Nanobody substitutions against a flavin reductase-like protein

The target was a flavin reductase-like domain-containing protein from Planctomycetota.

Target sequence: MFRRVRQGLFGRSCSVSDSDFQKSSSEVIGSILGRIPSGLFVITWQEQAVDKTMLTSWLMQAGFNPPSISIAVGDGRRFLSAVGSGNFRFVINVLSENQRSLLGKFGKPPARDDEPFSGLDIRRSPCGAGILRDSVGWMECRARPAFLPAATEQSNGDHAIVVADVLAAERSSEGTPIVHLRKSGLHY

Starting nanobody, numbered sequentially like the target: QVQLVESGGGLVQAGGSLRLSCAASGRLFNIIAMGWFRQAPGKEREFVAVVMVSSGVTDYAHSVKGRFTISRDNAKNTVYLQMNSLKPEDTAVYYCAVLQEDPHRGPRMYWGQGTQVTVSS

Modelled complex:
């Protein structure tokens, strides 16, 4: 086929493509991404009775039937290896405004000899994971297989999406969650 | 890599004042919070104060409330700790900290090297 024999042969069209639009700069895209409001959460689980934690913010509800959440997690993180082991359960602790003092404890890089709950009085969920007592609430979840987008020319596939079913939960009667967003600050 | 440079530490008499500052630079992304922690010899690092970047809300450890004030200069990514009515018990290395949402790691706390504060009686 050659050629030439038809209208609309070579992308001449009213259709929209990447080449038809000026792409937004990463600074512009980042500035609007930063306006998506986020919470702060401490995910807890156990590996052979050893407590593990991960501070995260890229978490949102994923559905009602069943009740579910989604979490975007950087590739290579230990949490993803645990998900990959199958039948994986973990707890999400929803941090309250009264727990800002804990951000240092849970925001530091994990180390094998750390005791992540040192100095804290915690409860245990049905799967054995740690529950922070003063949080807004907690959810015990069962992970589905993680989705790892394949790398493309436009995407490195740098995060996996974990969807998980909520199996058990408790809410405190008066917790106010931490919510954050970045003001539009072109100077940072 | 995030770089945090503290300054303003030193020796001061009990009842005196110091102002610490910390400038953040380098690979800065979505800064969630800036704060101060301290560590006395033989003790665990403890929370002192924090400011949430988007809301401006501040919080303090009970031991410093009413004496210490945290503030931030948005234009310079700089956080300050005004320390008044200092006590010998405030003697510690003070660490600046930034919690930021790293595009690869999620929320992570980054620390400065610390500045010594010594309060003599």
């Amino acid at each position: 086929m050659f050629r030439r024999v038809r209208q609309g042969l070579f992308g001449r069209s009213c259709s929209v493509s990447d080449s038809d639009f000026q792409k937004s700069s990463s600074e512009v895209i980042g500035s609007i991404l930063g306006r998506i409001p986020s919470g702060l959460f401490v995910i807890t689980w156990q590996e052979q009775a050893v407590d593990k934690t991960m501070l995260t913010s890229w978490l949102m509800q994923a559905g009602f039937n069943p009740p579910s959440i989604s979490i975007a997690v950087g590739d290579g993180r230990r949490f993803l290896s645990a998900v990959g082991s199958g039948n994986f359960r973990f707890v999400i602790n929803v941090l309250s405004e009264n727990q800002r003092s804990l951000l240092g404890k849970f925001g530091k890089p994990p180390a094998r000899d750390d005791e992540p709950f040192s100095g804290l009085d915690i409860r245990r969920s049905p799967c054995g994971a740690g529950i922070l007592r003063d949080s807004v609430g907690w959810m015990e979840c069962r992970a589905r297989p993680a989705f790892l987008p394949a790398a493309t020319e436009q995407s490195n596939g740098d995060h996996a999406i974990v969807v998980a079913d909520v199996l058990a939960a408790e809410r405190s009667s008066e917790g106010t969650p931490i919510v954050h967003l970045r003001k539009s600050g072109l100077h940072y | 890599q995030v770089q945090l440079v503290e300054s303003g530490g030193g020796l001061v008499q009990a009842g005196g004042s110091l102002r610490l500052s910390c400038a953040a630079s380098g690979r800065l992304f979505n800064i969630i919070a800036m704060g101060w922690f301290r560590q006395a010899p033989g003790k665990e690092r403890e929370f002192v104060a924090v400011v949430m970047v988007s809301s401006g809300v501040t919080d303090y450890a009970h031991s410093v409330k009413g004496r210490f004030t945290i503030s931030r200069d948005n234009a310079k990514n700089t956080v300050y700790l005004q320390m008044n009515s200092l006590k010998p018990e405030d003697t510690a290395v003070y660490y600046c900290a930034v919690l930021q949402e790293d595009p690869h790691r999620g929320p992570r706390m980054y620390w400065g090297q610390g500045t010594q504060v010594t309060v003599s009686s």

All structures and effects on binding were computed, not measured, and each outcome reflects how a modelled interface was judged.

F29I, in the nanobody's CDR1, left predicted binding about the same. F29 had no steady contact, whereas I29 lay against target H187. Among other shifts, binder N30 gained a hydrogen bond to the H187 backbone and binder E101 lost one to target W58. The starting sequence remained the working design.

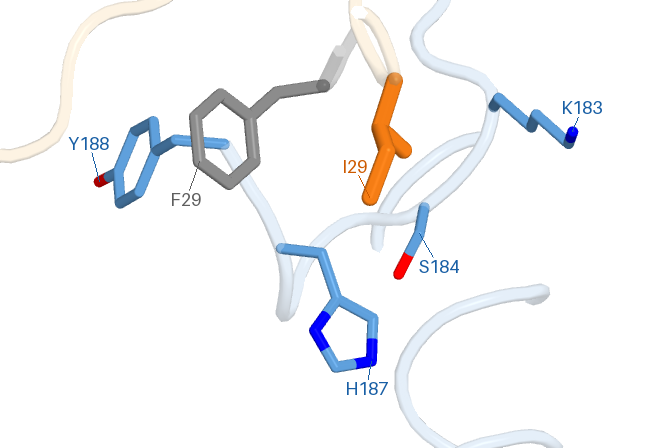
F29I near target K183, S184, H187 and Y188, with the old side chain gray, the new one orange and target residues blue. Throughout, dashed lines are the polar contacts of just the one model drawn; the description keeps to bonds found in a majority of the models.

R108T, in CDR3, was predicted to bind better and became the working design. The arginine had rested against target P109, while the threonine only grazed G107 and P109. These lighter contacts did not explain the gain.

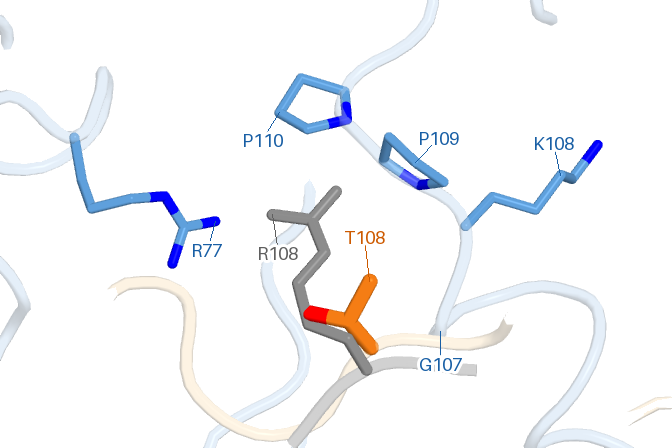
R108T with target R77, G107, K108, P109 and P110.

The CDR2 substitution S54D was computed to be neutral and was not kept. Like serine, aspartate leaned on target L181 and hydrogen-bonded to its backbone. It also met H180, but its charge found no partner, and the bond from binder E101 to target W58 was lost.

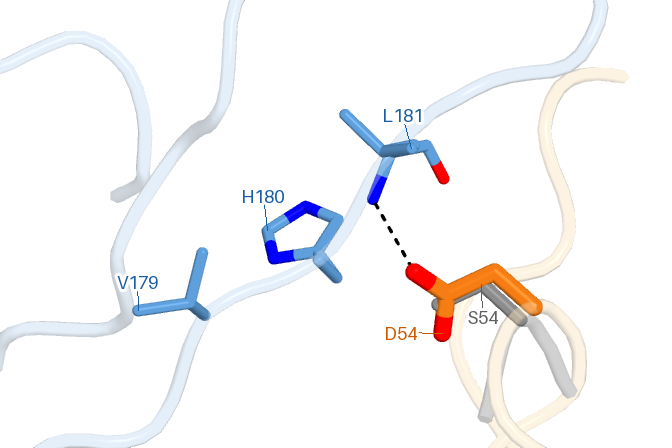
S54D beside target V179, H180 and L181.

With L99G and G106N together in CDR3, predicted binding was far weaker, and the mutant was dropped. L99 had sat against target L55 and L103, and G106 had brushed target R77. The mutant could not be placed reliably. Losing the leucine's hydrophobic contact or the glycine's backbone freedom might have been responsible, but the two were not separated.

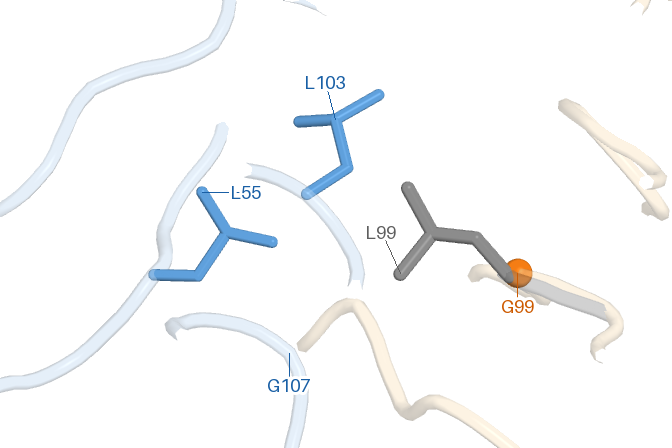
L99G, overlaid on the earlier design's pose, with target L55, L103 and G107.

N30S, in CDR1, was predicted to be tolerated, without a gain, and was set aside. N30 had contacted target R182 and hydrogen-bonded to the backbone of K183, S184 and H187. Serine kept only the R182 contact and the S184 bond, and binder I32 lost touch with target L40. The fuller network appeared dispensable.

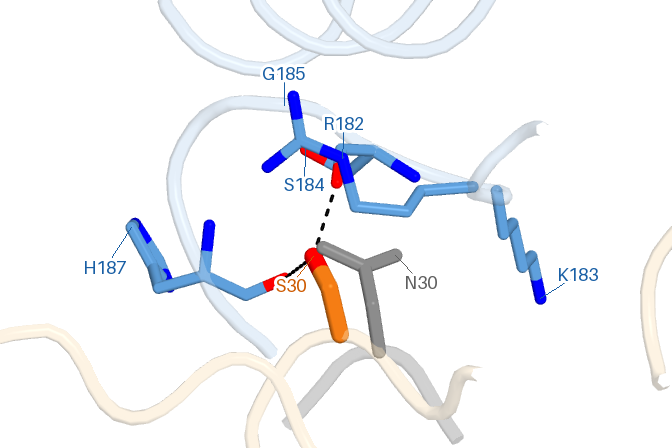
N30S with target R182, K183, S184, G185 and H187.

Predicted affinity was lower for the CDR3 mutant T108I, so threonine stayed. Isoleucine skimmed target G107 and P109 as threonine had, along with K108, and binder F29 gained contact with target H187. The contacts gave no clear reason for the loss, though a larger, wholly nonpolar side chain may suit this lightly engaged position poorly.

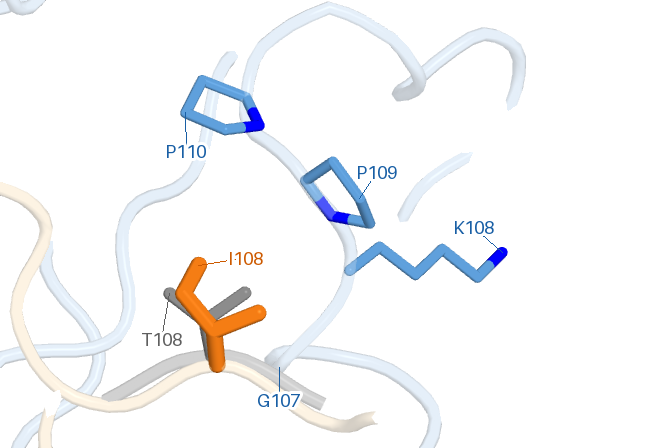
T108I next to target G107, K108, P109 and P110.

Combining F29V in CDR1 with V57W in CDR2 was computed to be strongly unfavorable, and neither was retained. V29 kept the phenylalanine's contact with target Y188 and added H187. W57 kept the valine's contact with target R100 and added E97. Binder R105 also met target R77, while binder E101 lost its bond to target W58. That bond had also disappeared in neutral mutants, so the contacts left the drop unexplained.

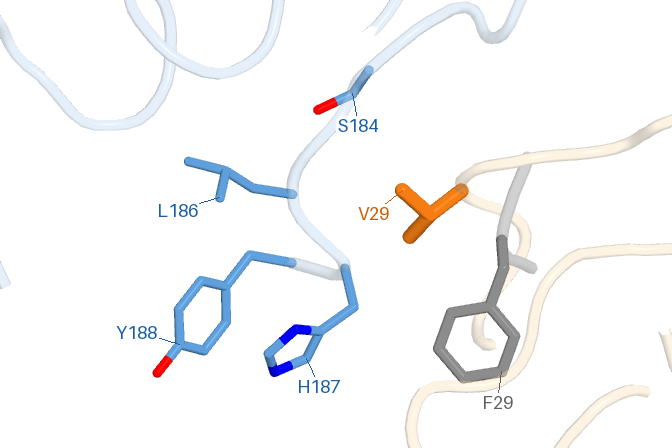
F29V with target S184, L186, H187 and Y188.

The CDR3 pair P103H and H104Y made no real difference to predicted binding and was not adopted. P103 had only grazed target H159, whereas H103 hydrogen-bonded to it through its own backbone. Y104 lay against target D158, giving up the histidine's contact and hydrogen bond with D75. Binder E101 again lost its bond to target W58. Gains and losses may have balanced.

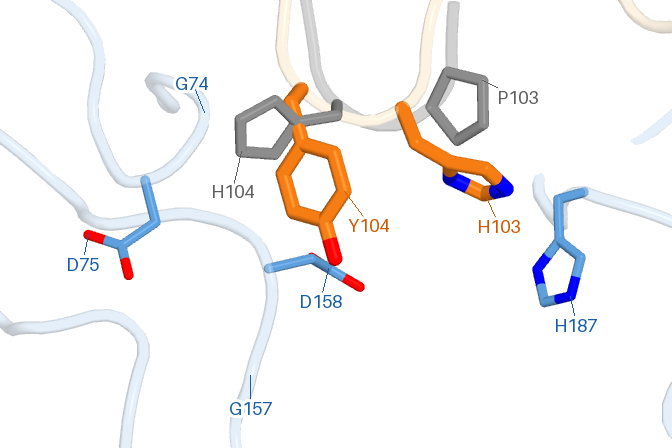
P103H and H104Y with target G74, D75, G157, D158 and H187.

N30G in CDR1 with M109S in CDR3 gave stronger predicted binding, and both entered the working design. G30 lost the asparagine's hydrogen bonds and just brushed target R182. M109 had lain against target L103, G104 and G107, with a backbone-to-backbone bond to G107. Serine kept that bond and both glycine contacts, and added hydrogen bonds to the backbone of target G104, G107 and K108. Binder M52 picked up target L103, while binder S54 eased off target L181. A small hydroxyl plausibly suited the accessible backbone of this glycine-bearing helix, although the gain could not be assigned to either substitution alone.

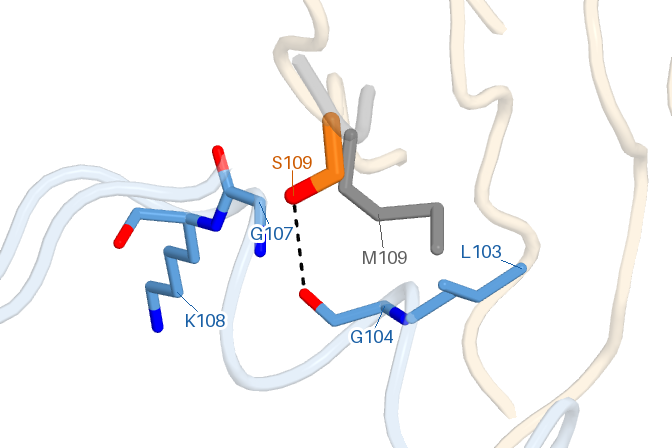
M109S against target L103, G104, G107 and K108.

Predicted affinity was essentially unchanged by H104K in CDR3, which was not kept. The histidine had made only glancing contact with target G74, D75, R77, D158 and H159. Lysine grazed G74 and R77 and formed no salt bridge with either nearby aspartate.

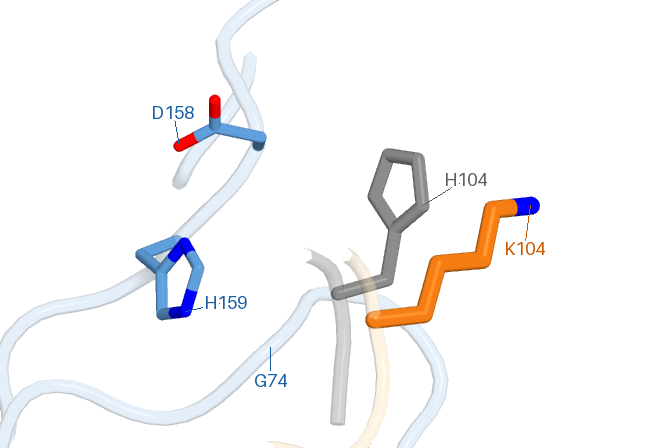
H104K with target G74, D158 and H159.

T108R restored the original CDR3 residue and was computed to be neutral, so the working design kept threonine. Both side chains rested on target P109, and binder S54 regained contact with target L181. Threonine's earlier advantage therefore seemed to depend on the rest of the sequence, which now carried G30 and S109.

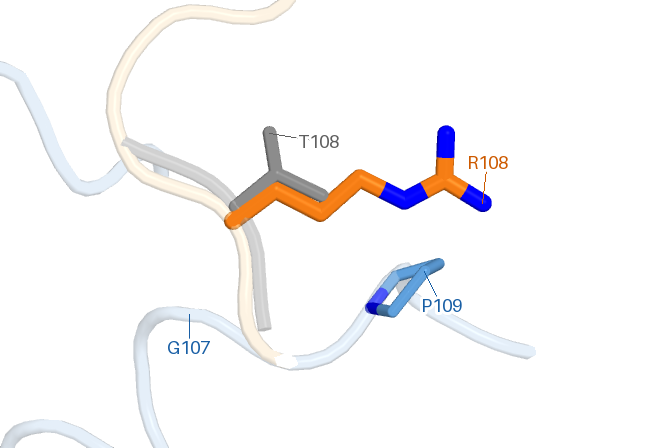
T108R near target G107 and P109.

The mutant carrying R27Y in CDR1 and D59Q in CDR2 was predicted to bind far worse and was discarded. R27 had lain against target Y188, whereas tyrosine only brushed H187. Q59 replaced the aspartate's salt bridge to target R100 with hydrogen bonds to the backbone of N98, R100 and S101. Losing the charge pair was a plausible cause, but R27Y could also have contributed.

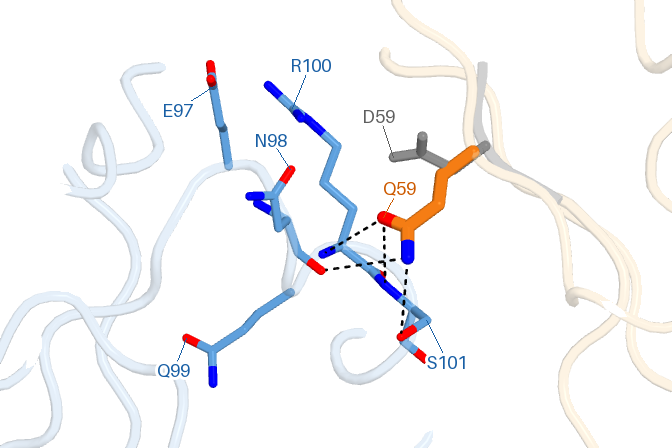
D59Q with target E97, N98, Q99, R100 and S101.

S54D was tried again in CDR2, was now predicted to be advantageous, and joined the working design. Serine had hydrogen-bonded to the backbone of target L181. Aspartate lay against L181 and formed a salt bridge with target R35. That bridge was absent when the same substitution was neutral, which suggested that the charge helped only when it reached the arginine.

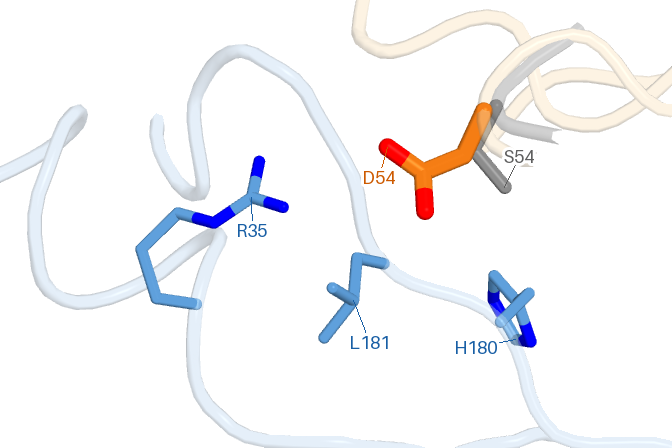
S54D with target R35, H180 and L181.

Repeating H104K in CDR3 on this background left predicted binding level, and histidine was retained. H104 had contacted target D75 and hydrogen-bonded to its backbone, while lysine merely skimmed G74, D75 and R77. The bond apparently mattered little.

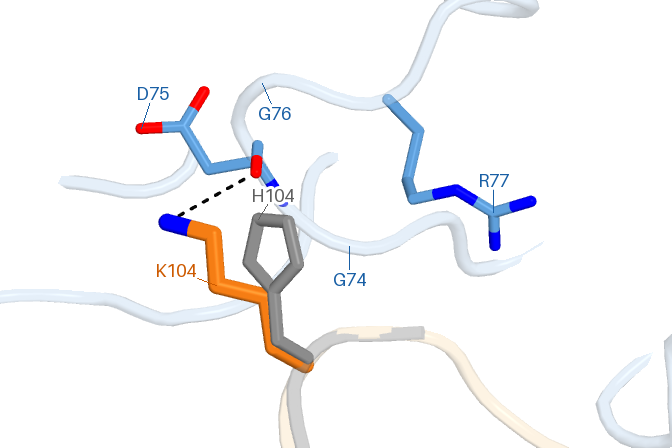
H104K beside target G74, D75, G76 and R77.

S109A, in CDR3, was predicted to be damaging and was rejected. Alanine preserved the contact and backbone-to-backbone bond with target G107, but lost the G104 contact and the side-chain hydrogen bonds to the backbone of G104, G107 and K108. Since only the hydroxyl had been removed, this supported a real role for those bonds.

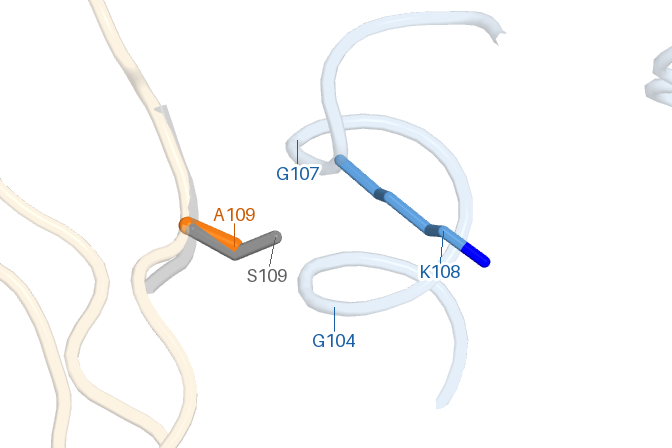
S109A with target G104, G107 and K108.

For M52I in CDR2 combined with S109R in CDR3, predicted affinity was much lower, and the working design stood. M52 had rested on target R100 and L103, and S109 had been bonded to the backbone of target G104, G107 and K108. No dependable binding arrangement emerged for the mutant. Arginine may have been too bulky for the serine's site, though the branched isoleucine could not be excluded as a cause.

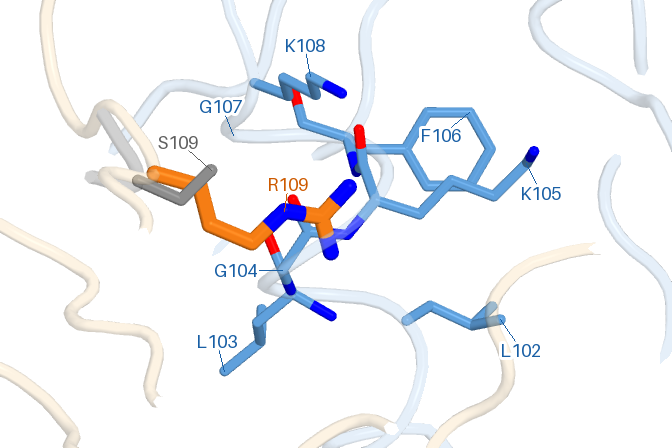
S109R, overlaid on the earlier design's pose, with target L102 through K108.

L28I, in CDR1, had no appreciable effect on predicted binding and was not carried forward. Leucine grazed target H187, and isoleucine grazed H187 and Y188, consistent with a peripheral position.

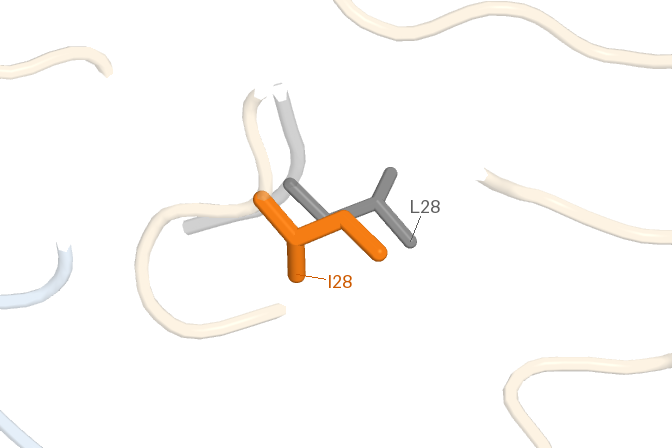
L28I, with no target residue close enough to be drawn.

The best design overall carried N30G, S54D, R108T and M109S, and was predicted to bind far better than the start, with a confidently modelled interface.

Final sequence: QVQLVESGGGLVQAGGSLRLSCAASGRLFGIIAMGWFRQAPGKEREFVAVVMVDSGVTDYAHSVKGRFTISRDNAKNTVYLQMNSLKPEDTAVYYCAVLQEDPHRGPTSYWGQGTQVTVSS

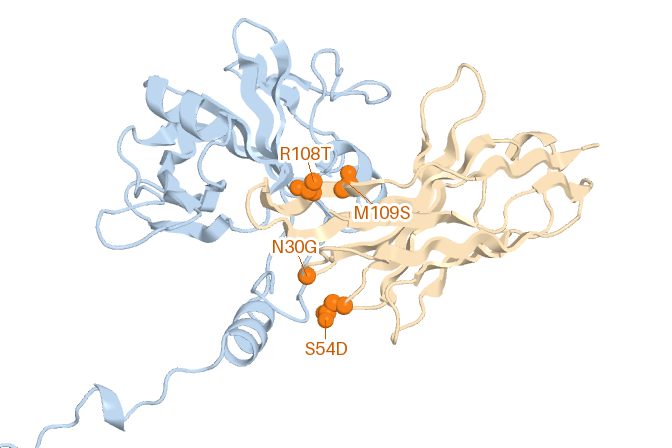
The final complex, with the target pale blue, the binder pale orange and side chains that differ from the start as orange spheres.

Against this target, the predictions favored a small hydroxyl at binder position 109, bonded to the backbone of target G104, G107 and K108, and an aspartate at binder 54 when it could reach target R35. Threonine at binder 108, beside target P109, was preferred to isoleucine, though its lead over arginine did not persist.

The modelled interface also rested on hydrophobic side chains: binder L99 against target L55 and L103, M52 against target R100 and L103, and P107 against target L40 and L55 through S57. Binder D59 added a salt bridge to target R100. P107 was never varied, and L99, M52 and D59 were changed only in pairs, so their individual importance remained an inference. Binder positions 28, 29, 30, 103 and 104 accepted some substitutions with little predicted effect.

The predictions argued against alanine at 109 and isoleucine at 108, and most strongly against the combinations L99G with G106N, F29V with V57W, R27Y with D59Q, and M52I with S109R. They favored well-placed hydroxyl and acidic groups around a preserved hydrophobic patch, while added contact alone was no assurance of stronger predicted binding.